# An antibody Fv against an AsnC family protein

The target was an AsnC family protein from Pelagimonas varians, possibly a single domain of it. The site covered a charged helix face, the loop following it and a second helix nearby. All structures and binding outcomes were computed, and none was measured.

Target sequence: MTCLFVQIQCRPGTTYKVADEIALREFHSELYSTSGQYELLMKLYVPEDEDVGKYINAKLMDIDGIERTFTTLTFKAF

Starting Fv: VH: DVQLQESGPSLVKPSQTLSLTCSVTGDSVFVGRWSWIRKFPGNRLEYMGYVNNKGKTHYNPSLKSRISITRDTSKNQYYLDLNSVTTEDTATYYCANRLYRYWGQGTLVTVSA VL: DIVLTQSPATLSVTPGNSVSLSCRASQSVGSRLHWYQQKSHESPRLLIKFADTRMSGIPSRFSGSGSGTDFTLSINSVETEDFGMYFCQQLTRGSSTFGGGTKLEIK

In silico complex, binder last:
Amino acid sequence: MTCLFVQIQCRPGTTYKVADEIALREFHSELYSTSGQYELLMKLYVPEDEDVGKYINAKLMDIDGIERTFTTLTFKAF
Amino acid sequence: DVQLQESGPSLVKPSQTLSLTCSVTGDSVFVGRWSWIRKFPGNRLEYMGYVNNKGKTHYNPSLKSRISITRDTSKNQYYLDLNSVTTEDTATYYCANRLYRYWGQGTLVTVSA
Amino acid sequence: DIVLTQSPATLSVTPGNSVSLSCRASQSVGSRLHWYQQKSHESPRLLIKFADTRMSGIPSRFSGSGSGTDFTLSINSVETEDFGMYFCQQLTRGSSTFGGGTKLEIK
């Protein structure tokens, strides 16, 4: 399992609705609302042999209010 | 695509344990929330419980003394055990996932002597 | 426990007419209310999530509204394939309940 962080930009007024949808899908490890350019920060684990972009798109499919995402790969935890 | 399929006995005697299997393809039972729901004669739906991505379970309080939901990630299956059944447990049993977007086809289980 | 009360229990309608189905919660569920259709011999199908968000592939004649305790599923110009059972569901992080259902049938 590879650890990833995904920042999620939401359409104005949709952030908590997007967060509730992700919370019910339970594919994530952690989910936070954040300040700055993005509204949500999500931590998740992806199987080592998966295409990361395809996996994240599939898990976020049909969530209304997501405008863009930014994925940060990790290599090592300390 | 994600597909769910229930299997198990169609007839169970009172006081026995009802045991059902949900076989999953297209997704891993290690990830997400995996639920059991049943539909009684008369078209009433009842949420029974789930197992989640952390292996934790939640059960409908009306069932929690009799219900167990487990999973086997190597077989990509999850299971329902309902102890001490009565004729009131006669229902169609469904497995379902994620905001109940994916459902199995359902299996009718009759409890009778 | 949150109780969901659906009304009417049965709704007879001529195809082409519009209908509204009611779901009332015993306490506020915010927008965490979802609508399902179940036709004979089929599994339930999710129509509307989070009170008002239509699922992909669901015809635009279906719409949902409401928040808190009072929710409505509207079907404009009912078609023959729309007859069957309709259920509302509340889904919180540690709980879920279904309403008793509304049967939509041909008049």

Numbering is sequential along each chain. Binder residues are marked VH or VL, and unmarked residues belong to the target. Each round mutated the best design so far, called the incumbent.

## The Lys17–Arg25 helix and the Glu26 loop

Round 1 combined VH L99H, VH Y102H and VL R32H. VH Leu99 had packed against Glu21 and Leu24, VH Tyr102 had grazed Met61, and VL Arg32 had formed a salt bridge with Asp20. The modelled complex appeared less stable than the incumbent's. VH His99 shifted to Leu24 and Arg25, VH His102 made no steady contact, and VL His32 only rested against Asp20. Histidine, being mostly neutral, probably replaced the arginine's charge poorly.

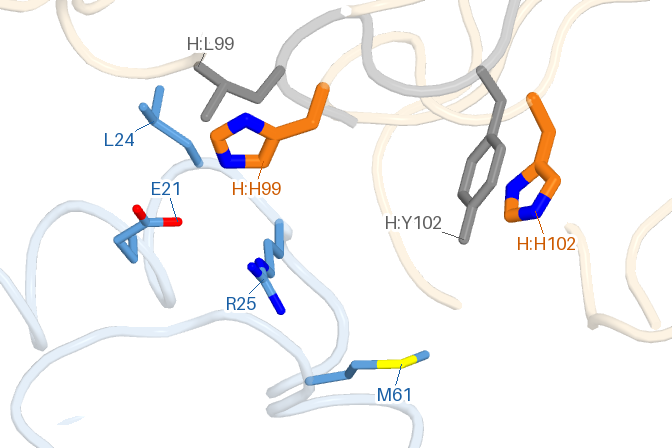
VH L99H and Y102H near Glu21, Leu24, Arg25 and Met61, with old side chains gray, new ones orange and target residues blue. Throughout, dashed lines are the polar contacts of just the one model drawn; the text goes by what most predictions agree on, which may be fewer bonds.

Round 2 made VH N53D and VL R93H. VH Asn53 had hydrogen-bonded to the backbone of Glu26 and His28, while VL Arg93 had brushed Ala23. Predicted affinity was far lower than the incumbent's, and no reliable pose emerged. Aspartate lacks asparagine's side-chain hydrogen-bond donor and may also have repelled Glu26.

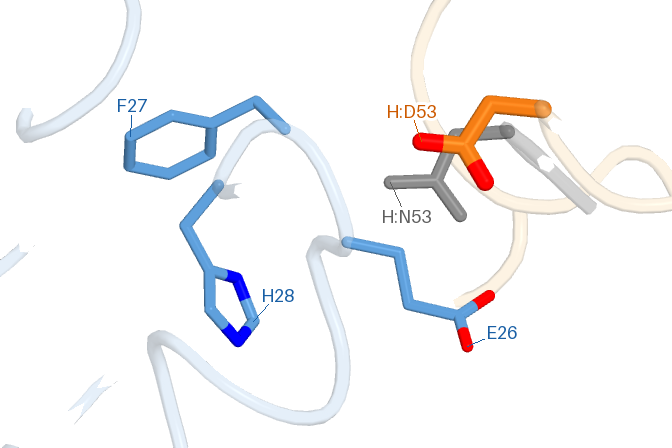
VH N53D overlaid on the earlier pose beside Glu26, Phe27 and His28.

Round 3 introduced VH R33G, VH N52T and VL L91K. VH Arg33 had been salt-bridged to Glu26, while VH Asn52 and VL Leu91 had lightly touched Glu26 and Leu24, respectively. The variant was predicted to bind worse than the incumbent. The bridge disappeared, as did VH Gly32's backbone hydrogen bond to Glu26. New packing of VL Lys91 on Leu24 and VH Val31 on Lys59 apparently did not compensate.

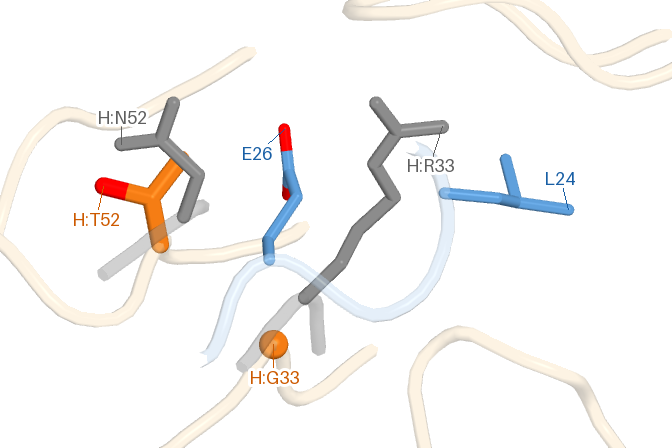
VH R33G and N52T beside Leu24 and Glu26.

Round 4 tested VH G32I, N52D and R98H. VH Gly32 had bonded to the Glu26 backbone, VH Asn52 had grazed that residue, and VH Arg98 had lain against Arg25, near Lys59. The model ranked this binder far below the incumbent and could not place it confidently. Isoleucine may have crowded the backbone contact, while aspartate brought like charge toward Glu26.

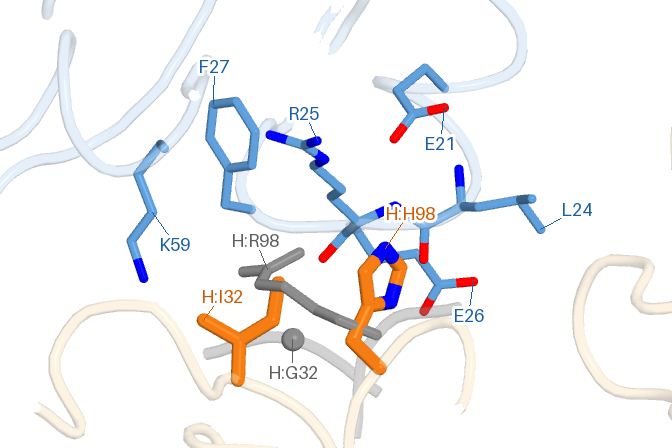
VH R98H and G32I near Arg25, Glu26, Phe27 and Lys59.

In round 5, VH D27Y, VH N53A and VL D52K replaced VH Asp27's salt bridge partner role at Lys59, VH Asn53's backbone bonds and VL Asp52's bridge to Lys17. Next to the incumbent, the variant was expected to bind far worse. Its pose was uncertain, plausibly because three polar anchors went at once and a lysine now faced Lys17.

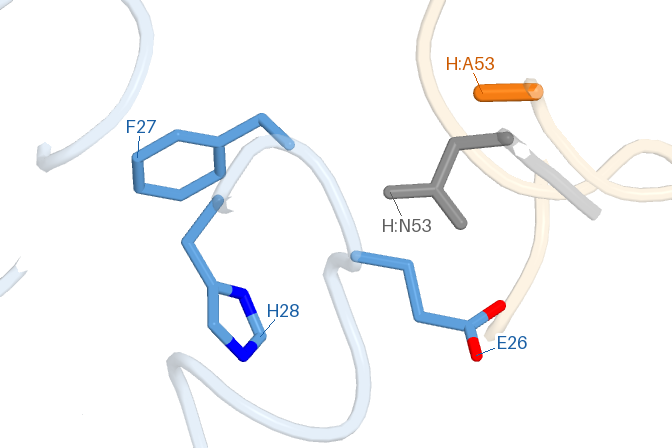
VH N53A overlaid on the earlier pose beside Glu26, Phe27 and His28.

Round 6 paired VH R33E, at the Glu26 salt bridge, with VH L99F, at the contact with Glu21 and Leu24. The computed complex appeared less stable than the incumbent's and had no dependable pose. The charge reversal probably turned attraction into repulsion, although the bulkier ring could also have contributed.

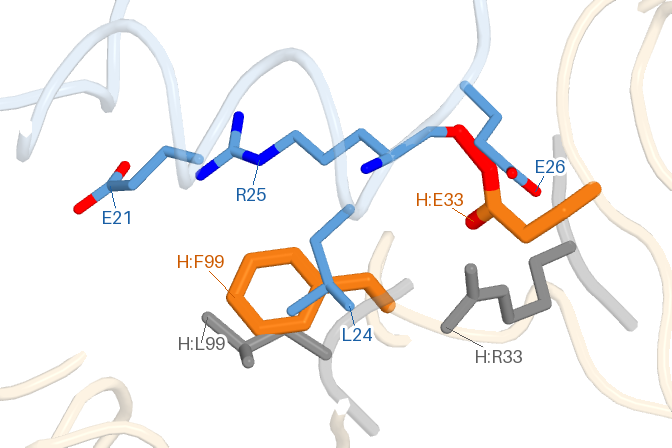
VH R33E and L99F near Glu21, Leu24, Arg25 and Glu26.

Round 7 made VH F30L, VH R101N and VL L91I. VH Phe30 had lacked steady contacts, VH Arg101 had bridged to Asp62, and VL Leu91 had skimmed Leu24. Predicted affinity fell far below the incumbent's. Losing the Asp62 pairing may have mattered in this design, but without a trustworthy pose the cause remained open.

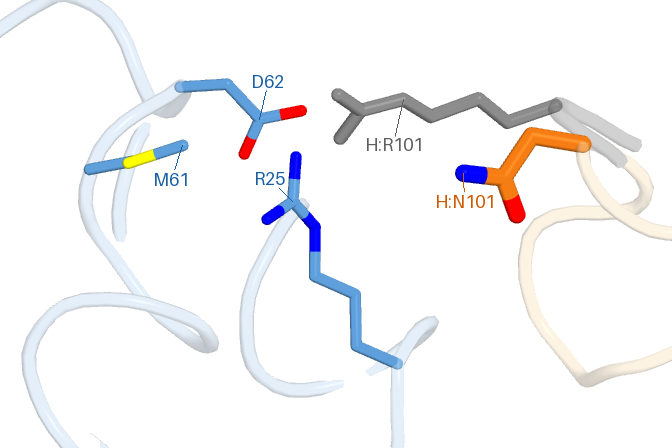
VH R101N near Arg25, Met61 and Asp62.

## CDR-H1 and CDR-H2

Round 8 applied VH V31F and G32V, where valine had packed against Phe27 and glycine had bonded to the Glu26 backbone. The binder was predicted to bind far worse than the incumbent, and its placement was unresolved. Pairing two backbones requires a close approach, which the larger side chains may have blocked.

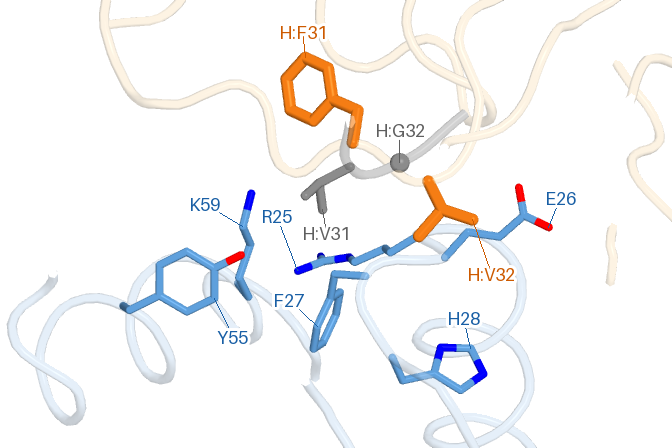
VH G32V and V31F overlaid on the earlier pose near Glu26, Phe27 and Tyr55.

Round 9 introduced VH S28Y and K54R. The serine had made no lasting contact, and the lysine had just reached Ser29. In the model, the variant ranked far above the incumbent and replaced it. VH Tyr28 packed against Pro47, Glu50 and Tyr55 and hydrogen-bonded to Glu50, while VH Arg54 bonded to the Ser29 backbone. VH Phe30 also reached Pro47, and VH Arg98 bridged to Asp62. The tyrosine probably helped by covering unused surface with its ring and offering a hydroxyl to the acid, though neither mutation was tested alone.

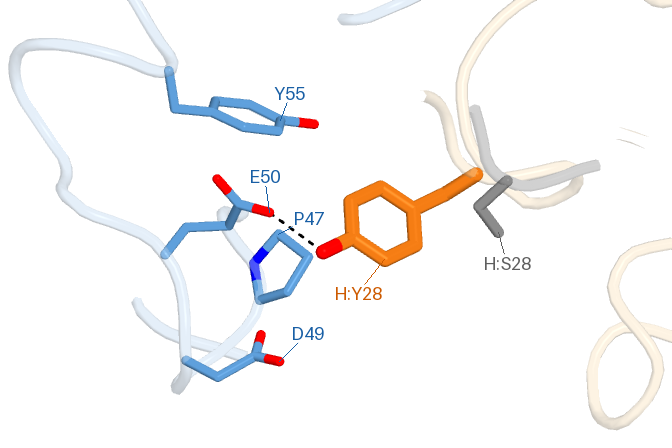
VH S28Y beside Pro47, Asp49, Glu50 and Tyr55.

Round 10 combined VH R33N, Y50N and N52K around Glu26, which the arginine had salt-bridged, the tyrosine had grazed and the asparagine had by now hydrogen-bonded. Beside the incumbent, the variant was expected to bind far worse. VH Asn33 hydrogen-bonded to Glu26, but VH Lys52 scarcely reached it, VH Asn50 lost touch, and VH Phe30 left Pro47. A neighbouring lysine seemingly could not stand in for the well-placed arginine.

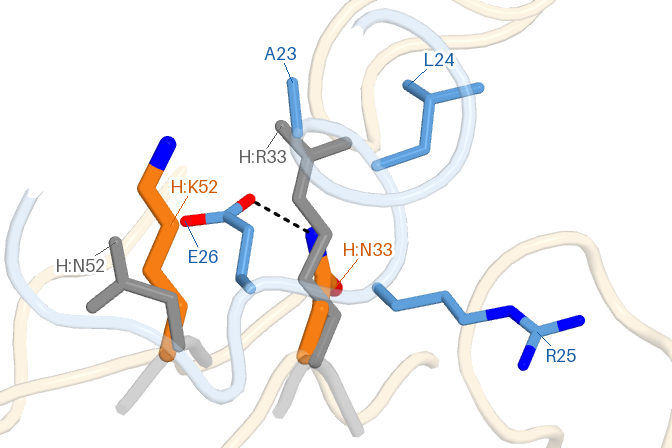
VH R33N and N52K near Leu24, Arg25 and Glu26.

## CDR-H3 and the VL loops

Round 11 made VH V31L, VL R32K and VL T92N. The original residues had packed on Phe27, bridged to Asp20 and brushed Leu24, respectively. The modelled complex appeared less stable than the incumbent's. VH Leu31 moved to Tyr55, VL Lys32 touched Asp20 without a salt bridge, and VL Asn92 lost contact. VH Arg98 also lost its bridge to Asp62, so the cost may have been spread across several positions.

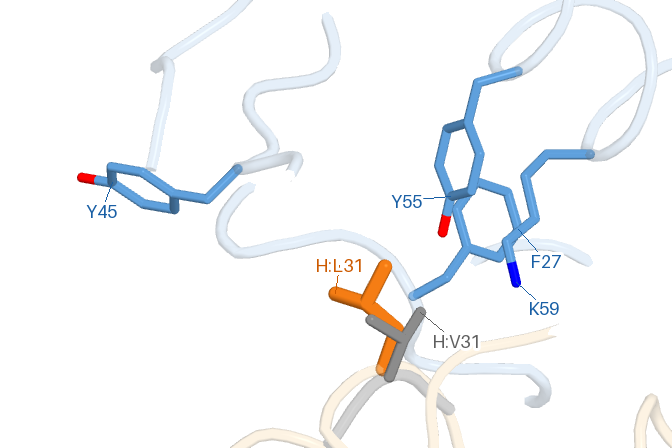
VH V31L near Phe27, Tyr45, Tyr55 and Lys59.

Round 12 tested VH R98G with VL R32K and R93K. VH Arg98 had bonded to the Ala58 backbone and bridged to Asp62, but sat near the like-charged Arg25. VL Arg32 had paired with Asp20, and VL Arg93 had made only glancing contacts. Predicted affinity was higher than the incumbent's, and all three mutations were kept. VH Gly98 made no steady contact, VL Lys32 did bridge to Asp20 this time, and VH Leu99 and VL Leu91 gained packing on Leu24. Removing bulk and charge beside Arg25 may have let both leucines settle.

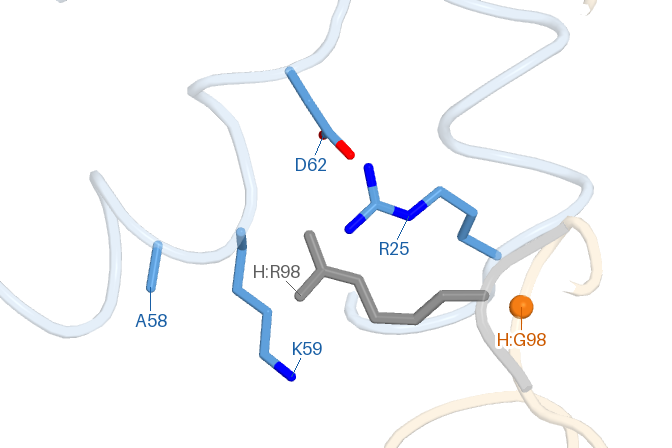
VH R98G near Arg25, Ala58, Lys59 and Asp62.

Round 13 introduced VH L99M, VH R101Q and VL L91T. VH Leu99 had packed on Glu21, Leu24 and Arg25, VH Arg101 now only grazed Asp62, and VL Leu91 had lain against Leu24. The variant was predicted to bind better and became the incumbent. VH Met99 retained Glu21 and Leu24, VH Gln101 still grazed Asp62, and VL Thr91 stayed on Leu24. VH Arg33 gained packing on Glu26, while VL Phe50 left Leu24 and VL Thr53 lost a hydrogen bond to Lys17. These mixed changes did not clearly explain the gain.

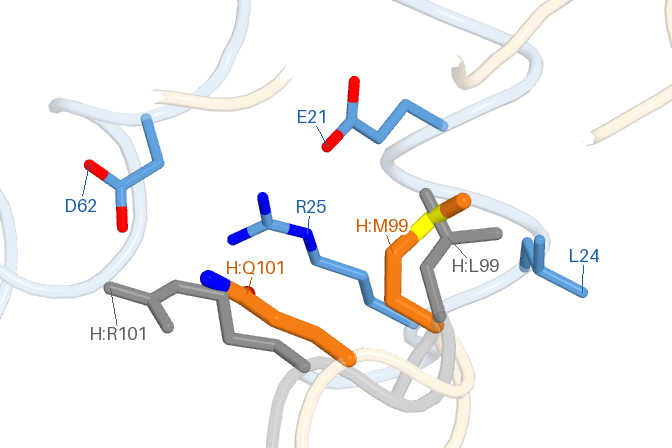
VH L99M and R101Q near Glu21, Leu24, Arg25 and Asp62.

## The VH loops along Leu24–Ser29

Round 14 applied VH V31Q, R33D and N53Q to the residues that packed on Phe27, bridged to Glu26 and bonded to the backbone of Glu26 and His28. The model ranked this binder far below the incumbent, with no credible pose. Aspartate probably repelled Glu26, and the longer glutamine at VH 53 may have misplaced its amide.

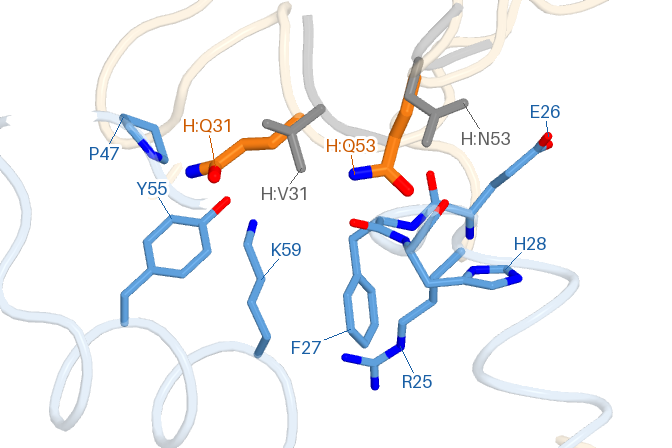
VH N53Q and V31Q overlaid on the earlier pose near Glu26, Phe27 and His28.

Round 15 made VH V31I and G32I, at the Phe27 contact and the backbone bond to Glu26. Compared with the incumbent, the variant was expected to bind far worse, and its position was uncertain. Because V31I added only a methylene group, the glycine replacement was the likelier cause, consistent with rounds 4 and 8.

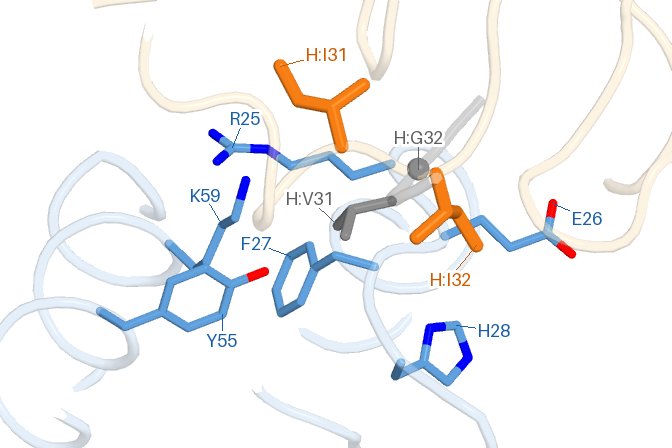
VH G32I and V31I overlaid on the earlier pose near Arg25, Glu26 and Phe27.

Round 16 combined VH Y28F, G98A and M99Y. The tyrosine had packed on Pro47, Glu50 and Tyr55 and bonded to Glu50, the glycine had skimmed Leu24, and the methionine had covered Glu21 and Leu24. The computed complex appeared far less stable than the incumbent's. VH Phe28 kept the packing but lost the hydrogen bond, while VH Ala98 and Tyr99 lay against Arg25 instead. Both the missing hydroxyl and the shifted CDR-H3 contacts may have contributed.

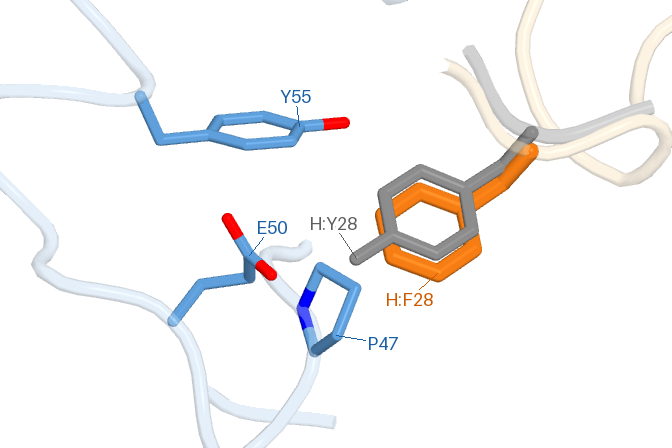
VH Y28F beside Pro47, Glu50 and Tyr55.

Round 17 tested VH R33I, Y50N and N52Y, whose original side chains had salt-bridged, grazed and hydrogen-bonded Glu26, respectively. Predicted affinity was far lower than the incumbent's, and no convincing pose was found. The acid was probably left without suitable partners.

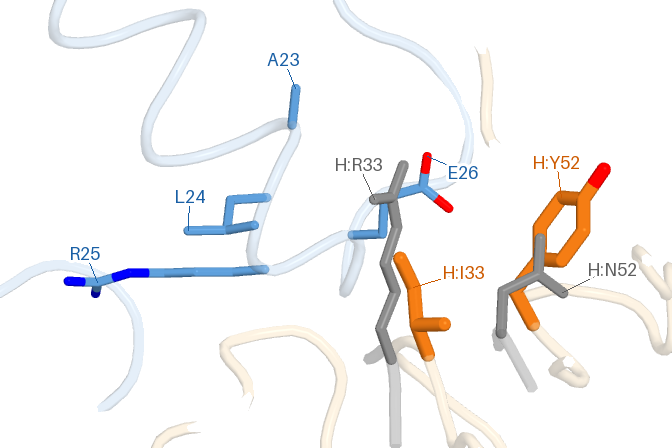
VH R33I and N52Y near Leu24, Arg25 and Glu26.

Round 18 introduced VH N53G, VH R54S and VL D52Y. VH Asn53 had held the backbone of Glu26 and His28, VH Arg54 by then only brushed Ser29, and VL Asp52 had bridged to Lys17. The variant was predicted to bind worse than the incumbent. None of the new residues made steady contact. VL Thr53 regained its bond to Lys17 and VH Met99 reached Arg25, apparently too little to offset the losses.

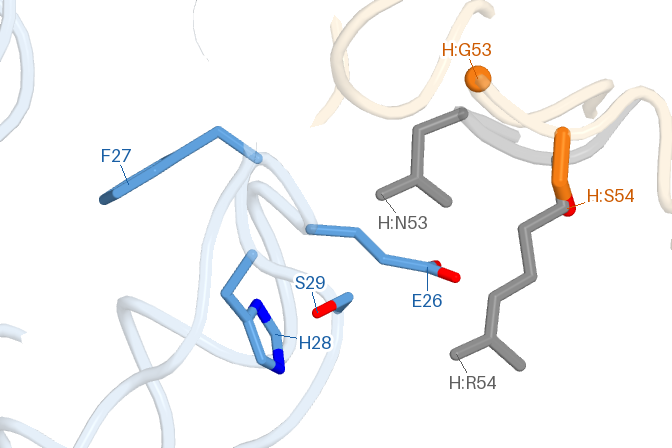
VH N53G and R54S beside Glu26, His28 and Ser29.

## The whole interface

The best design came from round 13 and carried VH S28Y, K54R, R98G, L99M and R101Q with VL R32K, L91T and R93K. It was predicted to bind far better than the starting Fv, with a confidently modelled interface.

Final Fv: VH: DVQLQESGPSLVKPSQTLSLTCSVTGDYVFVGRWSWIRKFPGNRLEYMGYVNNRGKTHYNPSLKSRISITRDTSKNQYYLDLNSVTTEDTATYYCANGMYQYWGQGTLVTVSA VL: DIVLTQSPATLSVTPGNSVSLSCRASQSVGSKLHWYQQKSHESPRLLIKFADTRMSGIPSRFSGSGSGTDFTLSINSVETEDFGMYFCQQTTKGSSTFGGGTKLEIK

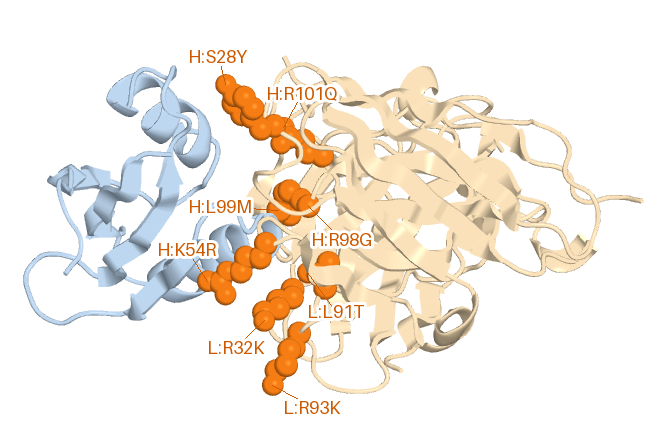
The final complex, with the target pale blue, the binder pale orange and side chains that differ from the start as orange spheres.

Although every round changed several residues together, the predictions consistently favored a close polar grip on the Glu26 loop: glycine at VH 32 for backbone pairing, arginine at VH 33 for the salt bridge, and asparagines at VH 52 and 53 for hydrogen bonds. Beside it, they favored valine at VH 31 against Phe27 and tyrosine at VH 28 across Pro47, Glu50 and Tyr55.

On the helices, the favored design matched charges, with VL Lys32 at Asp20, VL Lys49 at Glu21, VL Asp52 at Lys17 and VH Asp27 at Lys59. VL Phe50 covered Lys17, Asp20 and Glu21, while a flexible, nonpolar VH Met99 and a compact VL Thr91 lay on Leu24, with glycine leaving room at VH 98.

The predictions argued against acidic residues facing Glu26, branched side chains at VH 32, rings at VH 99 and any of the tested replacements for VH Arg33 or Asn53.